# Changing a minibinder against a DUF1858 protein

The target is a DUF1858 domain-containing protein from Chthonomonas.

Target sequence: MRVPPDMKIKKVLELYEGMLDVVVELSPEFKRLRNPVLRKAMTNRITVEQAARIAGVPLARMLYTLNVAAGEDPQWIIEELKTLPYAAHEVQPVNPSHKPQELAELADSDPRIQFLDLMPFDERQEDPLPTILKQLVALKDKQQILLIRHPFDPIPLRDLALKFGFSSWAEERAPHEWFTYFYRPAQSKEK

Starting binder sequence: MISRKEYAFISYNIDFLRYLKRRIREYGGPAAEAFRRRFDSASAYLRERYPDNPLLQRLLRELA

All structures and binding effects here are computed rather than measured, and may not hold in an experiment.

## Tyr19→Phe and Ser41→Asp

Carrying Tyr19→Phe and Ser41→Asp, the binder is predicted to hold the target more strongly than the starting design does.

On binder helix 1, Phe19 gives up tyrosine's hydrogen bond to target Asp159, but still rests against target Pro156 and Asp159 and now reaches Ile155. On helix 2, Ser41 only grazes target His176, whereas Asp41 hydrogen-bonds to target His176 and Trp178, despite the like charge of Glu172 nearby. Either change could explain the gain, and both carry forward as the running best.

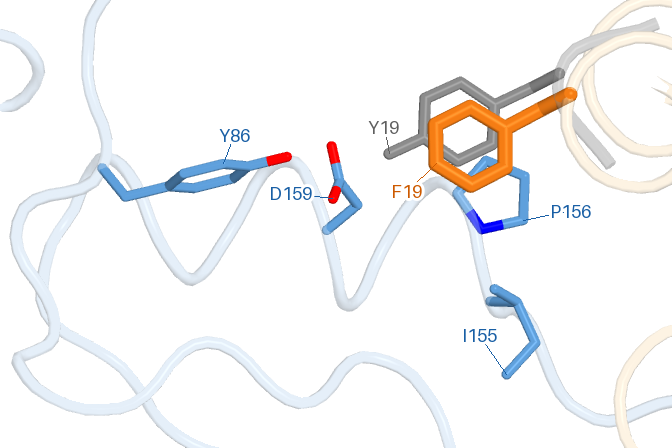
Tyr19→Phe beside target Ile155, Pro156 and Asp159, with the old side chain gray, the new one orange and target residues blue. These views use one predicted model apiece and draw its polar contacts as dashes; a bond that most other predictions lack is treated as absent in the text.

## Ala8→Asn and Tyr12→His

In the mutant with Ala8→Asn and Tyr12→His, predicted recognition of the target is poorer than in the running best.

Both positions lie on binder helix 1. Tyr12 lies against target Asp127, Pro128 and Leu129 and hydrogen-bonds to His150, while the smaller histidine touches and hydrogen-bonds to Asp127 alone. Binder Asn8 loses only alanine's faint contact with target Asp127, so the missing tyrosine is the likelier cause. Neither change is kept.

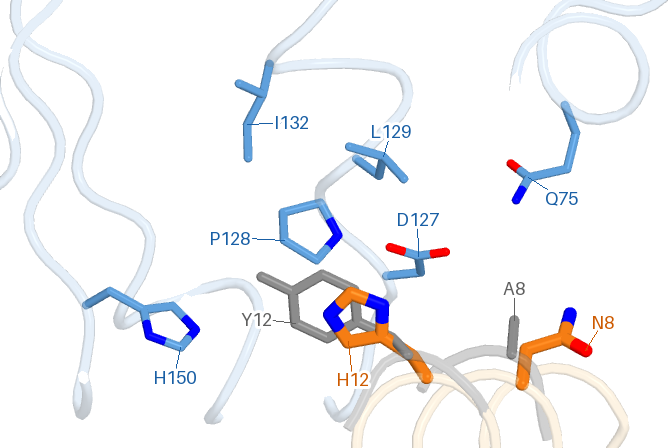
Tyr12→His and Ala8→Asn with target Asp127, Pro128, Leu129 and His150.

## Tyr45→Val and Arg49→Tyr

Versus the running best, the mutant with Tyr45→Val and Arg49→Tyr is expected to be a far weaker binder.

From binder helix 2, Tyr45 hydrogen-bonds to target Asp122 and also meets Pro151, Phe152 and His176. Valine, short and without a hydroxyl, retains only the last two. Binder position 49 is marginal with either residue. The binder also shifts, losing further hydrogen bonds to target Asp122 and Trp178, which suggests that Tyr45 helps seat it. The pair is dropped.

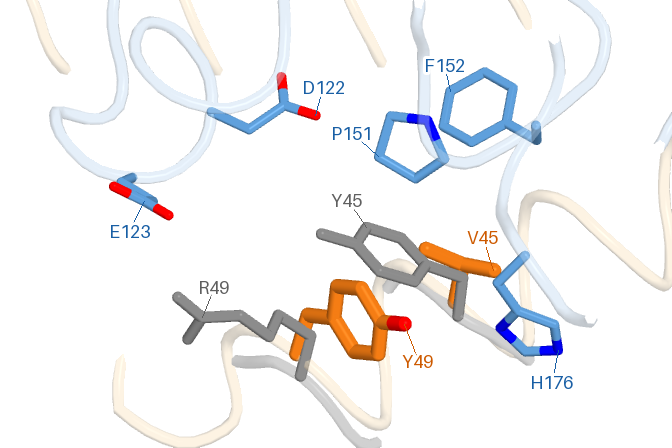
Tyr45→Val and Arg49→Tyr near target Asp122, Pro151, Phe152 and His176.

## Glu6→Arg and Phe19→Ile

Modelling Glu6→Arg and Phe19→Ile against the target places this mutant below the running best.

On binder helix 1, position 6 just brushes target Gln125 either way. Ile19 keeps target Pro156 but loses Ile155 and Asp159, probably because a branched side chain cannot cover the same surface as a ring. Other contacts along the helix rearrange, with both gains and losses. The running best stands.

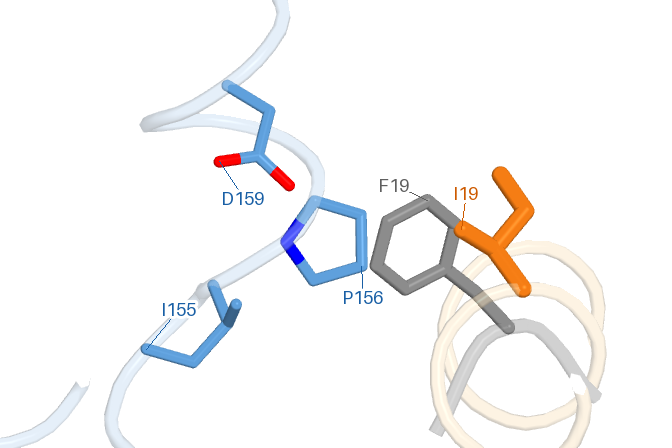
Phe19→Ile facing target Ile155, Pro156 and Asp159.

## Phe19→Val and Asp41→Leu

As I read the prediction, Phe19→Val with Asp41→Leu is a loss for binding.

Binder Val19, like isoleucine, reaches only target Pro156. Binder Leu41 has no polar group to accept hydrogen bonds from target His176 and Trp178, and hardly meets them. Removing the charge near target Glu172 apparently does not make up for these losses, so Phe19 and Asp41 stay in the binder.

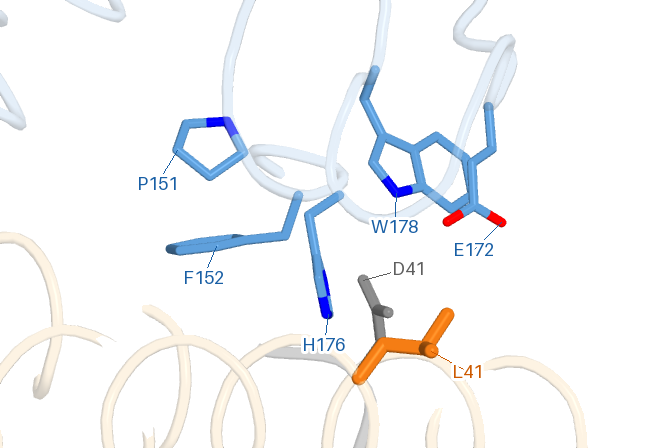
Asp41→Leu beside target Glu172, His176 and Trp178.

## Asn13→Phe and Phe35→Met

With Asn13→Phe and Phe35→Met, the binder's computed interaction with the target is weaker than that of the running best.

On binder helix 1, Phe13 turns a glancing contact with target Phe152 into steady packing. On helix 2, Met35 touches target Pro93 in place of Val94 and Ile155. Binder Asp41 also loses both hydrogen bonds, and Phe19 leaves target Ile155. These scattered losses may outweigh the new aromatic contact. Neither change is kept.

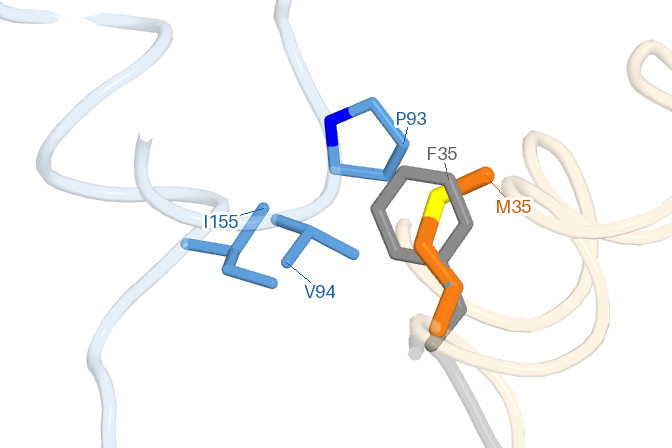
Phe35→Met near target Pro93, Val94 and Ile155.

## Phe35→Lys and Tyr45→Ser

In the mutant with Phe35→Lys and Tyr45→Ser, recognition is predicted to be far poorer than in the running best.

Binder helix 2 loses two rings, one against target Val94 and Ile155, the other spanning target Asp122, Pro151, Phe152 and His176. The mutant cannot be placed reliably on the target, so its contacts are unknown. Plausibly, lysine suits the nonpolar patch poorly and serine is too short to replace tyrosine. Both are discarded.

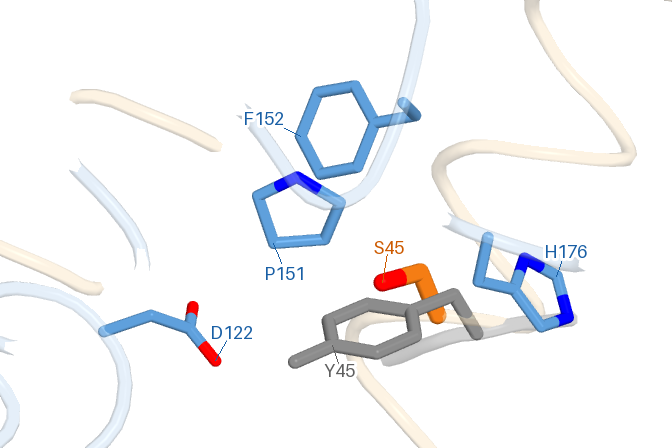
Tyr45→Ser, laid onto the earlier design's pose, with target Asp122, Pro151, Phe152 and His176.

## Phe16→Thr and Tyr50→His

The prediction for Phe16→Thr and Tyr50→His places this mutant above the running best.

On binder helix 1, Thr16 keeps target Phe152 and Pro156 while releasing Pro154. In the loop after helix 2, His50 loses tyrosine's bond to the backbone of target Asp122, but still hydrogen-bonds to that side chain and touches Gln125. Elsewhere, binder Tyr12 gains packing against target His150, and binder Asp52 hydrogen-bonds to target Gln125.

The changed residues' own contacts do not explain the gain, though smaller side chains may let their neighbors settle closer. Both changes enter the new running best.

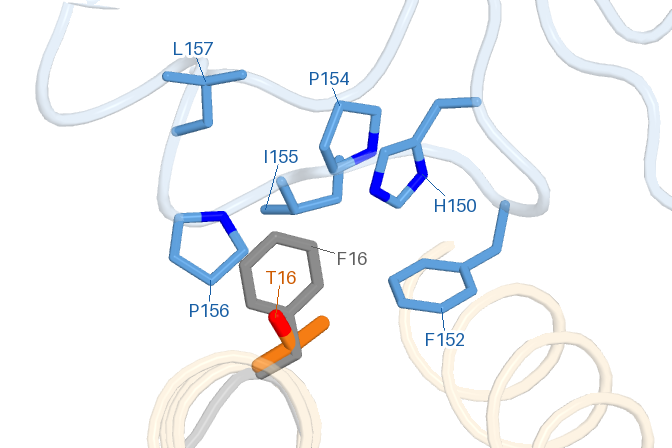
Phe16→Thr among target His150, Phe152, Pro154 and Pro156.

## Tyr27→His and Phe35→Tyr

Versus the running best, the mutant with Tyr27→His and Phe35→Tyr is predicted to bind about equally well.

In the loop between the binder's helices, His27 loses only a fleeting contact with target Gln92. Binder Tyr35 leaves target Pro93 but stays on Val94, which binder Arg38 now touches too. Either ring seems acceptable at position 35. The running best is unchanged.

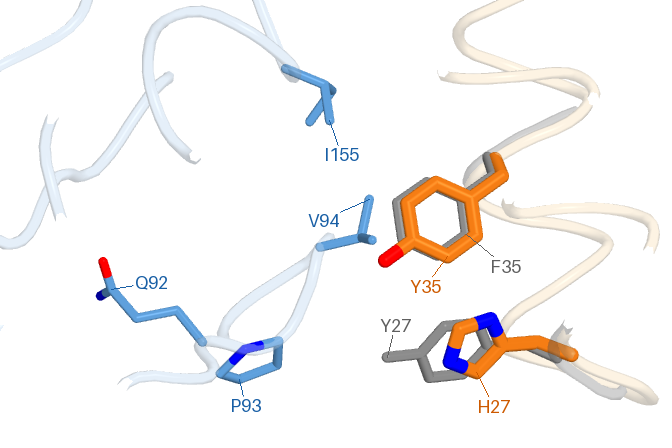
Phe35→Tyr and Tyr27→His near target Gln92, Pro93 and Val94.

## Ala42→Ile and His50→Arg

I read Ala42→Ile with His50→Arg as a large predicted loss for binding.

Binder Arg50 forms a salt bridge with target Asp122, and Ile42 on helix 2 touches target Phe152 just as alanine does. However, binder Leu46 loses that ring, and binder Asp41 loses both hydrogen bonds. The bulkier residue at 42 may prop the helix away from the target, at a cost that added charge pairing cannot repay. The pair is dropped.

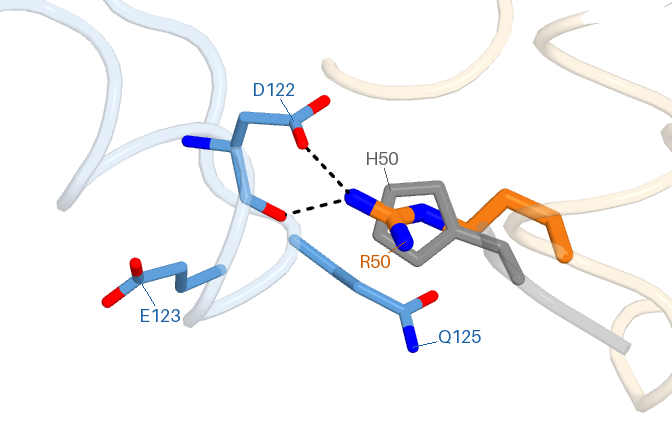
His50→Arg beside target Asp122, Glu123 and Gln125.

## Ala8→Gln and Tyr27→His

Carrying Ala8→Gln and Tyr27→His, the binder forms a modelled interaction that roughly matches that of the running best.

Binder Gln8 keeps alanine's contact with target Asp127 and adds a hydrogen bond to target Gln75, while binder His27 again finds no lasting partner. A new hydrogen bond can bring little, perhaps because both groups would otherwise bond to water. Neither change is adopted.

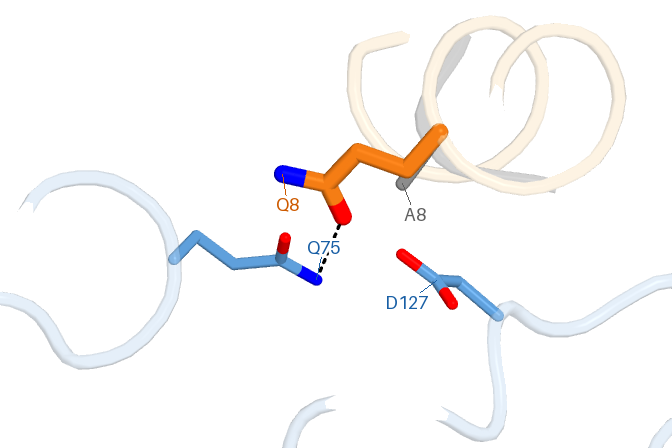
Ala8→Gln with target Gln75 and Asp127.

## Arg38→Ile and Ala42→Lys

With Arg38→Ile and Ala42→Lys, computed recognition of the target is far poorer than in the running best.

On binder helix 2, Arg38 forms a salt bridge with target Asp153 and leans on Trp178. Isoleucine trades both for contact with target Ile155. Binder Lys42 still meets target Phe152, but binder Thr16 loses that ring and binder Asp41 loses its bond to target Trp178. Lost charge pairing and crowding could both contribute. The running best stands.

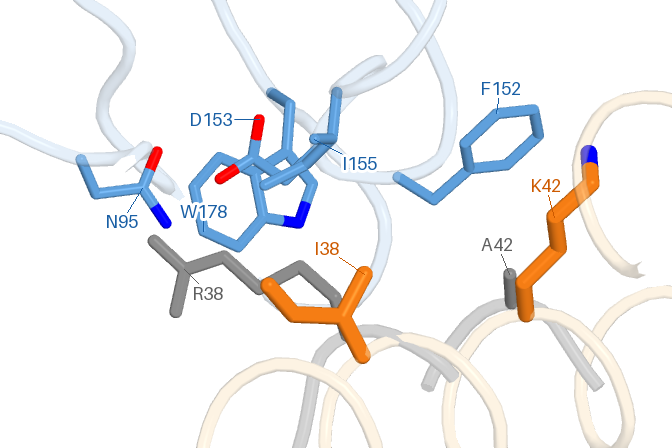
Arg38→Ile and Ala42→Lys near target Phe152, Asp153, Ile155 and Trp178.

## Tyr7→Arg and Ala8→Lys

Against the running best, the mutant with Tyr7→Arg and Ala8→Lys is expected to be about as good a binder.

Position 7 on binder helix 1 stays clear of the target with either residue. Lys8 touches target Gln75 as well as Asp127, but forms no salt bridge. Positive charge here seems to offer little, and neither change is kept.

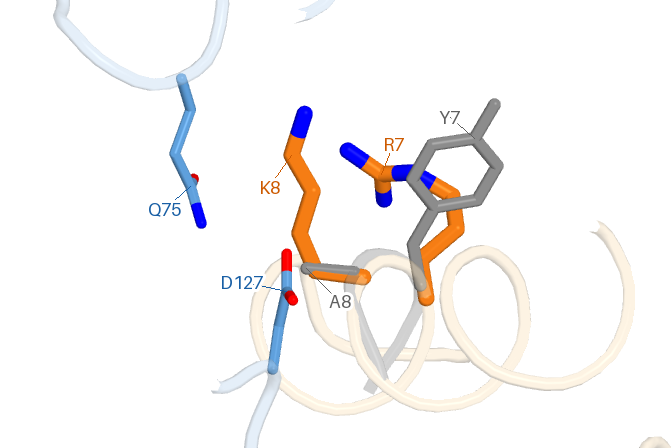
Ala8→Lys and Tyr7→Arg with target Gln75 and Asp127.

## Phe9→Met and Thr16→Tyr

Modelling Phe9→Met and Thr16→Tyr puts this mutant far below the running best.

On binder helix 1, Met9 preserves contact with target Gln125 and Glu126. Tyr16 adds target Asp153 and Pro154, including a hydrogen bond to the Asp153 backbone, and binder Arg23 gains a salt bridge to target Glu90. Meanwhile, binder Ala8, Phe35 and Asp52 lose target Asp127, Val94 and Gln125, respectively. The large ring may disturb the fit, but the contacts do not explain so large a drop. Both changes are discarded.

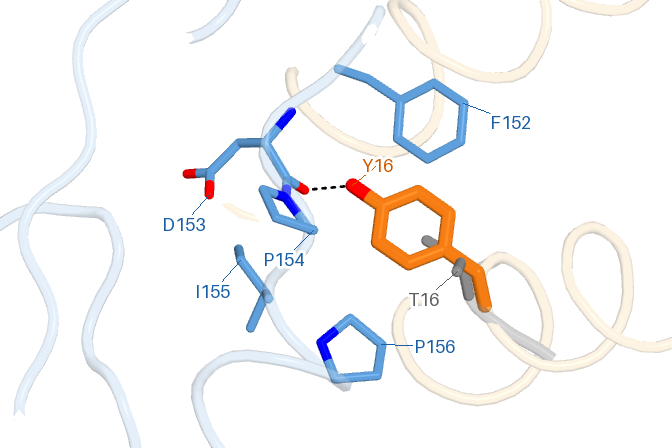
Thr16→Tyr beside target Phe152, Asp153, Pro154 and Pro156.

## Phe9→Leu and Arg49→Glu

The way I see the prediction, Phe9→Leu with Arg49→Glu is a loss for binding.

Binder Leu9 keeps target Gln125 but loses Glu126, and binder Asp52 and Asn53 no longer hydrogen-bond to target Gln125. Binder Glu49 lacks arginine's light contact with target Asp122 and Glu123. Reduced packing or repulsion from that acidic patch could be responsible. Neither change is kept.

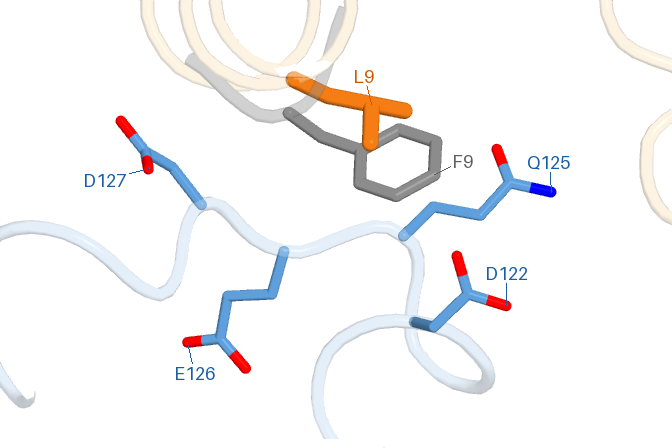
Phe9→Leu near target Asp122, Gln125 and Glu126.

## The overall best design

The best design carries Phe16→Thr, Tyr19→Phe, Ser41→Asp and Tyr50→His. It is predicted to bind far better than the starting design, with a confidently modelled interface.

Final binder sequence: MISRKEYAFISYNIDTLRFLKRRIREYGGPAAEAFRRRFDDASAYLRERHPDNPLLQRLLRELA

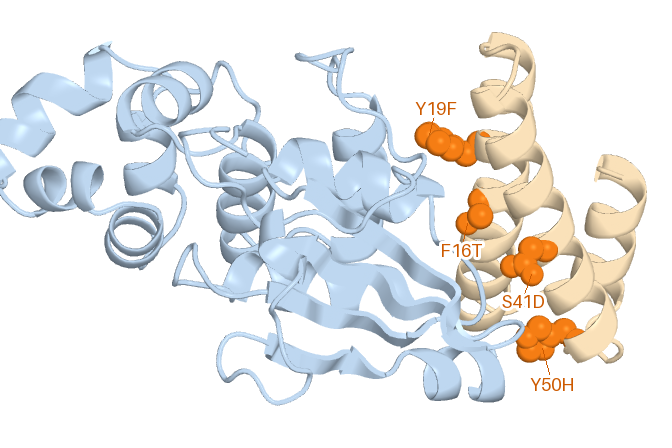
The whole final complex, with the target pale blue, the binder pale orange and the changed side chains as orange spheres.

## What this target wants from a binder

Every mutant pairs two changes, so preferences at single positions are inferences. The predictions favor aromatic side chains at several binder sites: Tyr12 against target Asp127 to Leu129 and His150, Phe19 against target Ile155 and Pro156, and Tyr45 between target Asp122 and Phe152. They also favor keeping binder Phe9, and either phenylalanine or tyrosine at 35.

Among polar contacts, they favor binder Arg38 paired with target Asp153, binder Asp41 bonded to target His176 and Trp178, and binder His50 bonded to target Asp122. Beside target Phe152, the binder fares best with small residues, Thr16 and Ala42. Binder positions 7, 8 and 27 appear tolerant but offer little gain.

The predictions argue against shrinking the rings at binder positions 12, 19 and 45, adding bulk at 16 or 42, or making 38 or 41 nonpolar. A new contact is worth judging together with whatever the rest of the interface loses.